# Side-chain substitutions in a minibinder against an archaeal GHMP kinase domain protein

The target is a GHMP kinase C-terminal domain-containing protein from an unclassified member of the Aenigmarchaeota, and the sequence here may be just one domain of it. The site spans several strands, their adjoining loops and a helical stretch.

Target sequence: MGGYLTPGKVSGGYCYVEVRSSGVLGVATAYLRESGFEFQMNGGGDSFFLTASNQAEVDRICGAIGERCARLGYRSMKNRKRKYH

Starting 92-residue minibinder: SEEEKEEEQRVELFQAMFDAILKIVKKRRAKSSKSKAALIKELEGSKEIQRAVRKVIKRLAKKGNKAAKRMLKSGGSKARSFIKAAVRILLQ

Every structure and outcome here comes from computation, and no binding has been measured. Each variant makes one substitution in the binder and is compared with the baseline, the best design so far. Only a superior variant is carried forward.

## F82->W

How does a larger ring fare at binder position 82, in helix 5?

Prediction: F82->W is inferior by the score. Phenylalanine rests against target Y16 and F49, whereas the tryptophan variant cannot be placed reliably. The bigger ring may not fit this aromatic surface.

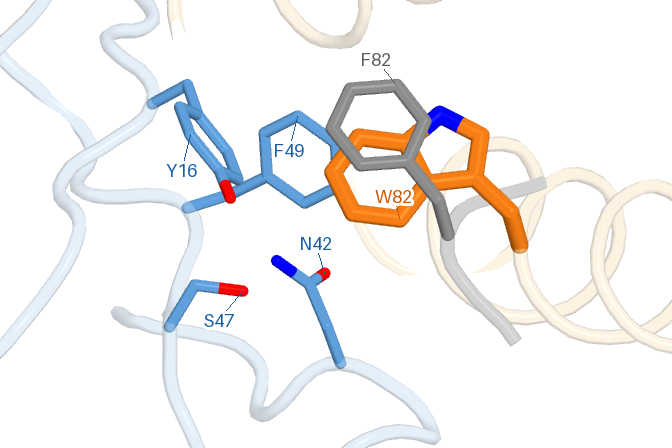
F82->W, with the old side chain gray, the new one orange, and target Y16, N42, S47 and F49 blue. The close-ups each come from a single predicted structure, whose polar contacts are dashed; the discussion ignores those that don't recur across predictions.

## E7->N

What happens when binder position 7, in helix 1, loses its charge?

Prediction: E7->N leaves the score about level. Asparagine keeps the hydrogen bond to target T6 and the contact with target M77. It gives up the salt bridge to target R20, which seems dispensable.

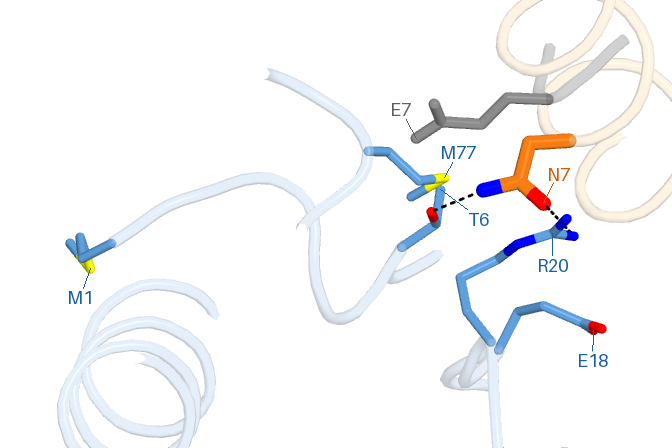
E7->N beside target T6, R20 and M77.

## E3->Y

Does an aromatic residue suit the start of helix 1?

Prediction: E3->Y roughly ties with the baseline. Glutamate forms a salt bridge with target R80, while tyrosine hydrogen-bonds to target R20 and leans on target M77 and K81. Binder Q92 also meets target E38. These exchanges may cancel out.

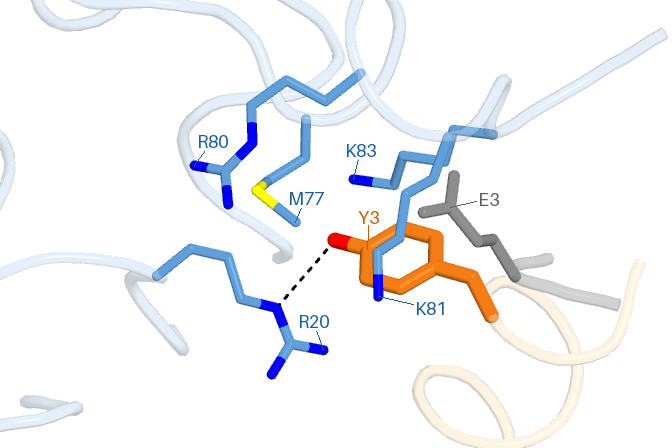
E3->Y among target R20, M77, R80 and K81.

## R88->Y

What does tyrosine do at binder position 88, in helix 5?

Prediction: R88->Y scores about the same. Arginine lies against target Q40, but the variant's placement is uncertain, so contacts cannot explain the tie.

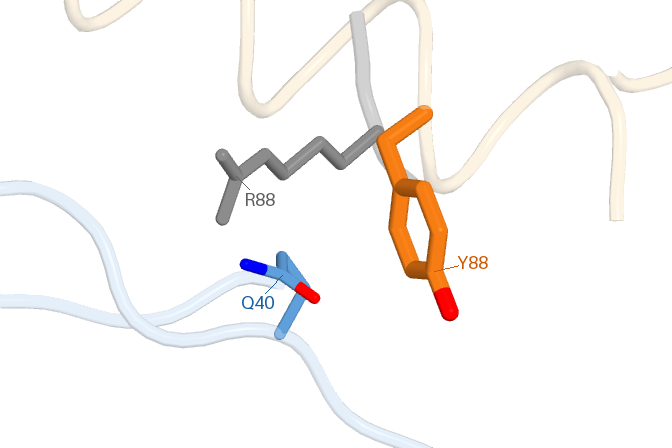
R88->Y next to target Q40.

## K78->R

Does the choice of basic residue matter at binder position 78, in helix 5?

Prediction: K78->R makes little difference to the score. Lysine has no consistent partner, while arginine hydrogen-bonds to target N42 and pairs with target D46. Binder E3 loses its salt bridge to target R80, possibly offsetting the gain.

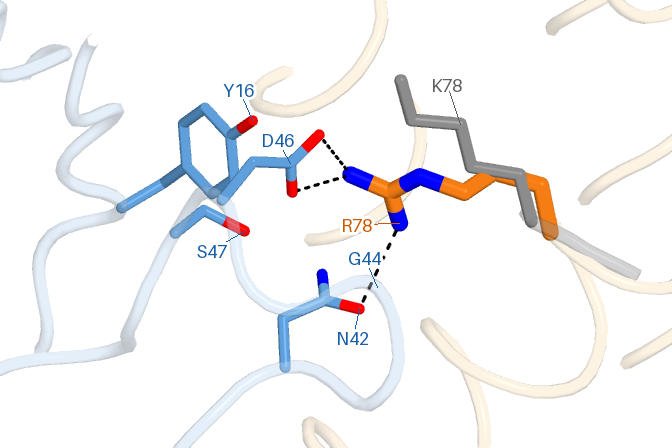
K78->R near target N42 and D46.

## E7->R

What follows from reversing the charge at binder position 7?

Prediction: E7->R is on a par with the baseline. Arginine lies against the like-charged target R20 and drops glutamate's contacts with target T6 and M77. Some helix 5 packing on target F39 and F49 also disappears. The contacts do not explain why this is tolerated.

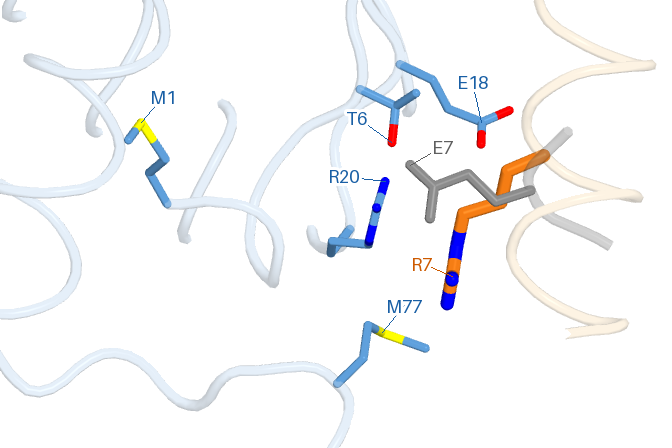
E7->R with target T6, R20 and M77.

## R10->D

How does a short acid fare at binder position 10, in helix 1?

Prediction: By the score, R10->D is inferior. Arginine forms a salt bridge with target E18, despite sitting near the positive target R20. The variant has no dependable pose, but repulsion between aspartate and target E18 is a plausible cause.

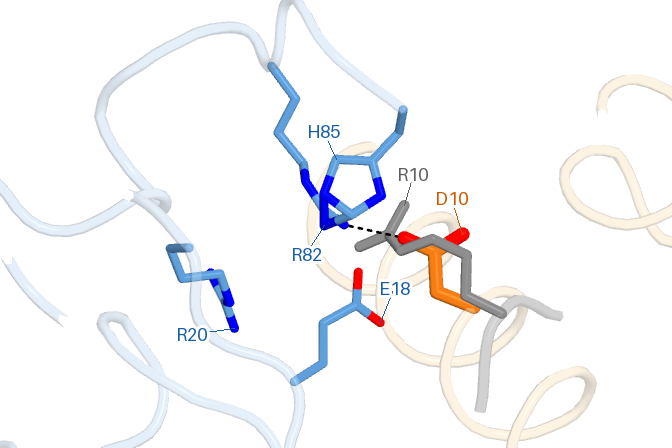
R10->D near target E18 and R20.

## A86->V

What does extra bulk do at binder position 86, in helix 5?

Prediction: A86->V leaves the score essentially unchanged. Both side chains touch target F49. With valine, binder A85 loses target F49 and binder I89 loses target F39, so the added bulk may merely rearrange the packing.

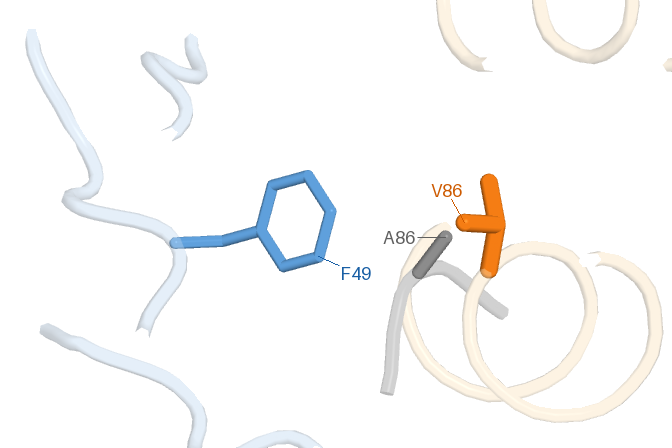
A86->V beside target F49.

## E3->D

Does the length of the acid matter at binder position 3?

Prediction: E3->D comes out about even. Aspartate loses the salt bridge to target R80 and only grazes target R20. Together with the tyrosine variant, this suggests that the bridge contributes little.

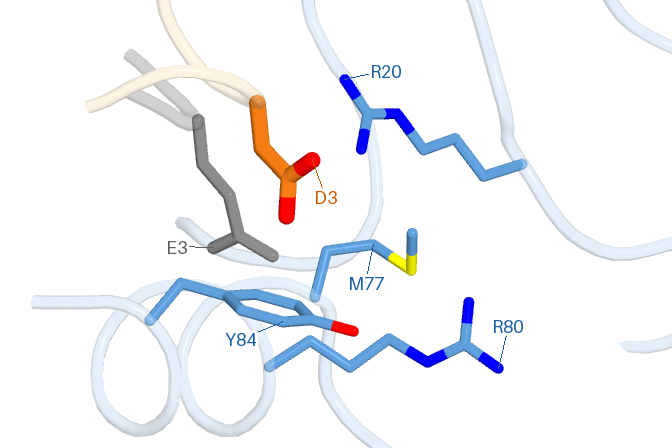
E3->D with target R20, M77 and R80.

## I89->F

How does a ring compare with a branched side chain at binder position 89, in helix 5?

Prediction: I89->F is far superior by the score and becomes the baseline. Phenylalanine keeps isoleucine's packing against target Y14, F39, Q40 and F49 and also reaches target L50, although a backbone hydrogen bond to target Y14 goes. The broad ring probably fills this largely hydrophobic patch more completely.

In helix 1, binder V11 gains contact with target Y16 and E18, binder Q15 meets target G8, and binder F18 leaves target S11.

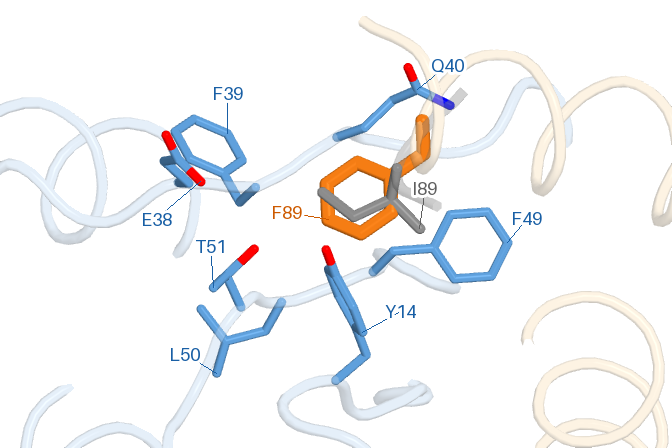
I89->F among target Y14, F39, Q40, F49 and L50.

## R10->H

What does histidine offer at binder position 10?

Prediction: R10->H is inferior by the score. A hydrogen bond to target E18 replaces the salt bridge, and the shorter, mostly neutral histidine is probably a poorer partner for that acid. Among other shifts, binder E6 gains a salt bridge to target R82, while binder V11 and Q15 lose packing against target Y16 and K9, respectively.

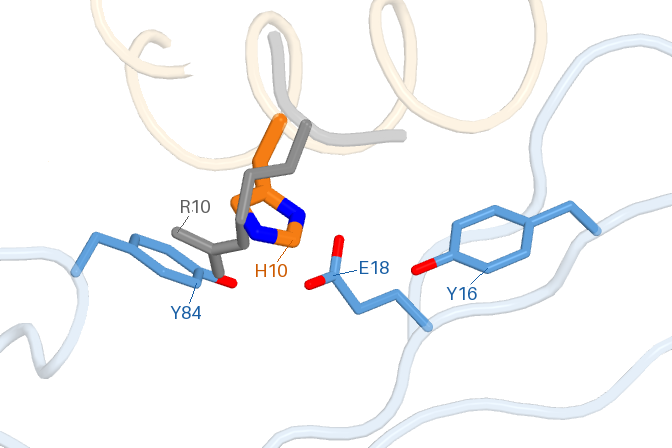
R10->H near target Y16, E18 and Y84.

## R10->E

And what about glutamate at the same position?

Prediction: The score puts R10->E as far inferior. Glutamate cannot reproduce arginine's salt bridge to target E18, and no reliable complex emerges. All three replacements point to a preference for positive charge here.

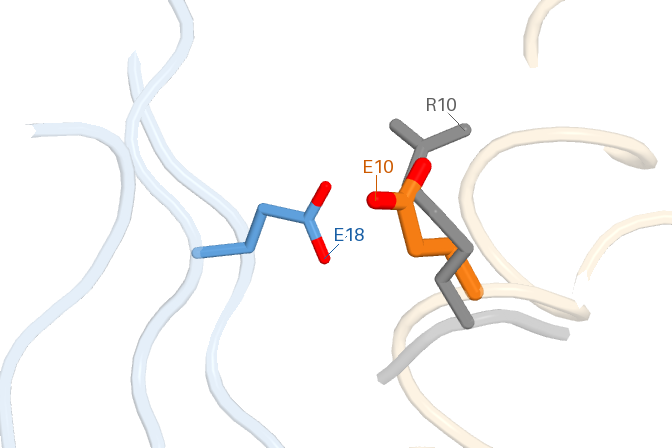
R10->E beside target E18.

## F89->D

How does binder position 89 respond to a small, charged side chain?

Prediction: F89->D is far inferior by the score. The variant's pose is uncertain, but aspartate lacks the ring that lies against target Y14, F39, Q40, F49 and L50. Burying a charge there would probably be costly too.

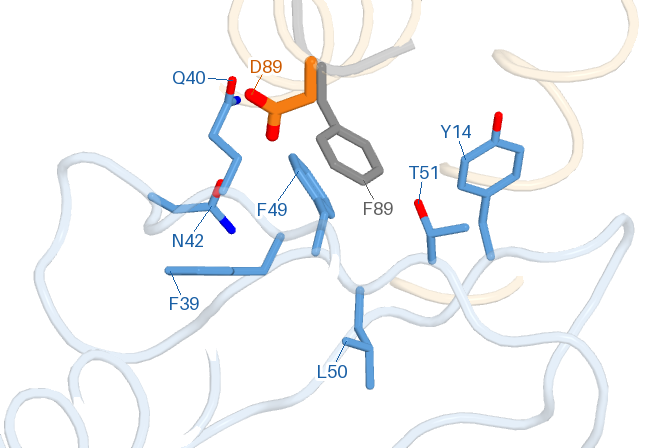
F89->D laid onto the baseline's pose, with target Y14, F39, F49 and L50.

## A85->D

How does binder position 85, one helical turn earlier, respond to the same side chain?

Prediction: Far superior by the score, A85->D joins F89 in the baseline. Aspartate keeps the backbone hydrogen bond to target Q40 and trades alanine's contact with target F49 for packing against target N42 and a hydrogen bond to the backbone of target G43. Its carboxylate plausibly anchors this loop by accepting a bond from a backbone NH. Binder F89 also gains a backbone hydrogen bond to target Q40, while binder Q15 leaves target G8.

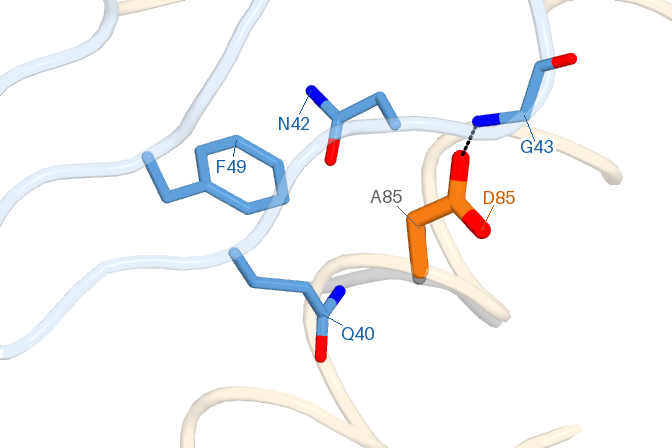
A85->D with target Q40, N42, G43 and F49.

## D85->S

What happens with a smaller, neutral polar residue at binder position 85?

Prediction: D85->S is inferior by a wide margin in the score. The backbone hydrogen bond to target Q40 survives, but the contacts with target N42 and G43 vanish. Like alanine, serine seems to lack the reach or charge this loop favors.

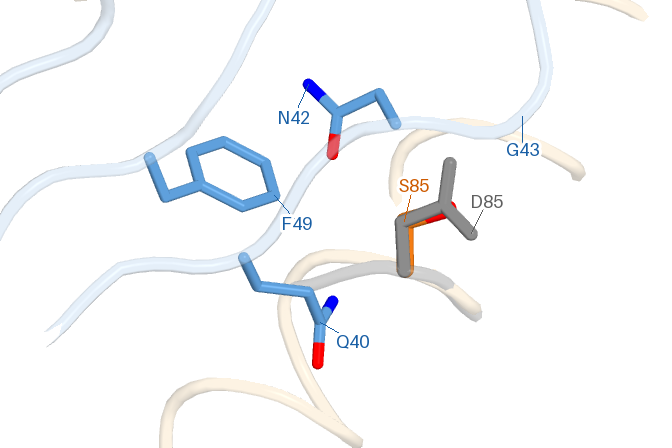
D85->S near target Q40, N42 and G43.

## I40->V

Does trimming binder position 40, in helix 2, have an effect?

Prediction: I40->V scores much like the baseline. Neither residue touches the target consistently, and the binder's fold presumably tolerates losing a carbon.

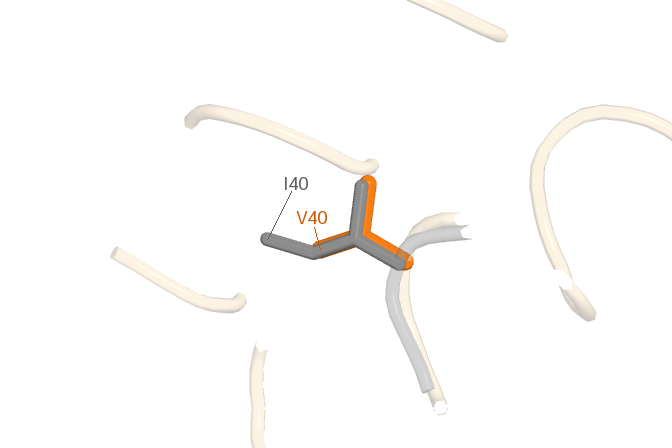
I40->V, with no target residue close enough to draw.

## D19->T

How does threonine compare with aspartate at binder position 19, in helix 1?

Prediction: With D19->T, the score holds roughly steady. Threonine preserves the hydrogen bond to target S11 and adds packing against it, suggesting that a neutral polar group serves as well as a charged one.

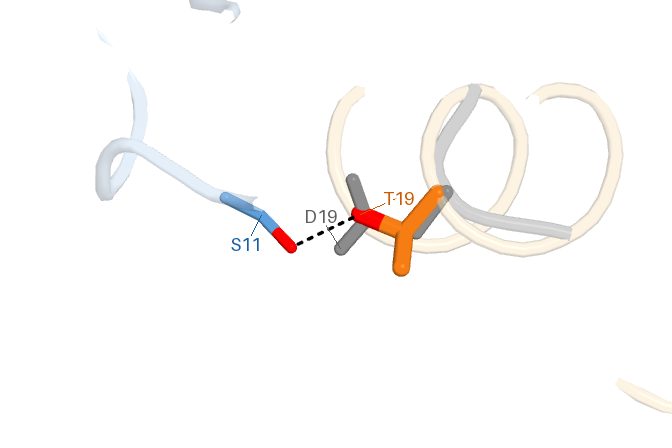
D19->T beside target S11.

## F18->L

What happens when the ring at binder position 18, in helix 1, gives way to a branched side chain?

Prediction: F18->L is superior by the score and is carried forward. Leucine retains contact with target Y14 and F49 and adds target C15. Binder Q15 regains target G8, and binder F89 reaches target T51. The smaller side chain may let both helices settle more snugly onto the strands.

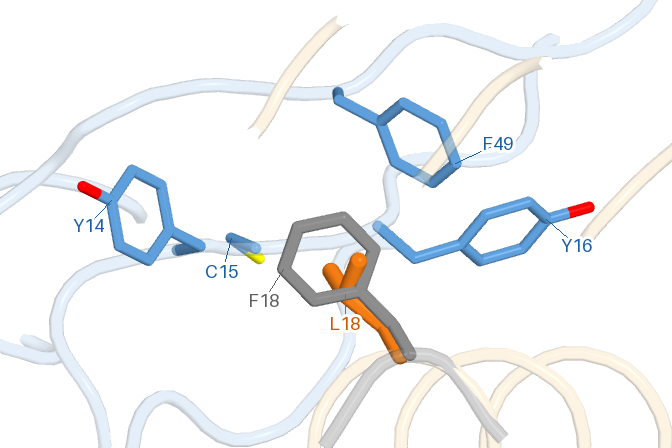
F18->L among target Y14, C15, Y16 and F49.

## I89->F, A85->D and F18->L together

The best design carries these three substitutions. It is far superior to the start by the score, and its interface is predicted with confidence.

Final sequence: SEEEKEEEQRVELFQAMLDAILKIVKKRRAKSSKSKAALIKELEGSKEIQRAVRKVIKRLAKKGNKAAKRMLKSGGSKARSFIKDAVRFLLQ

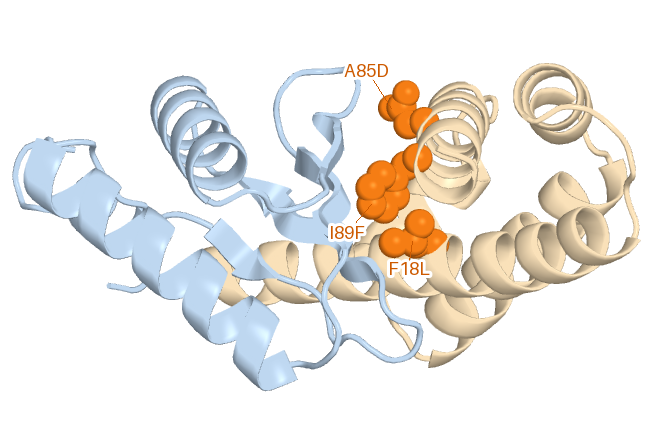
The whole final complex, with the target pale blue, the binder pale orange, and the side chains of binder L18, D85 and F89 as orange spheres.

## What this target wants from a binder

The predictions favor hydrophobic packing from helices 1 and 5 across target Y14, Y16, F39 and F49. Size matters by position: among the residues tried, phenylalanine fares best at binder positions 82 and 89, and leucine at 18.

Around that core, they favor arginine at binder position 10, opposite target E18, and aspartate at 85, reaching the target loop at N42 and G43. Binder positions 3, 7, 19, 40, 78 and 86 tolerate the substitutions tried, as does 88, though with an uncertain pose. An extra modelled contact does not by itself make a design superior.

For predicted binding, the binder residues to avoid are an acid or histidine at 10, tryptophan at 82, alanine or serine at 85, and aspartate at 89.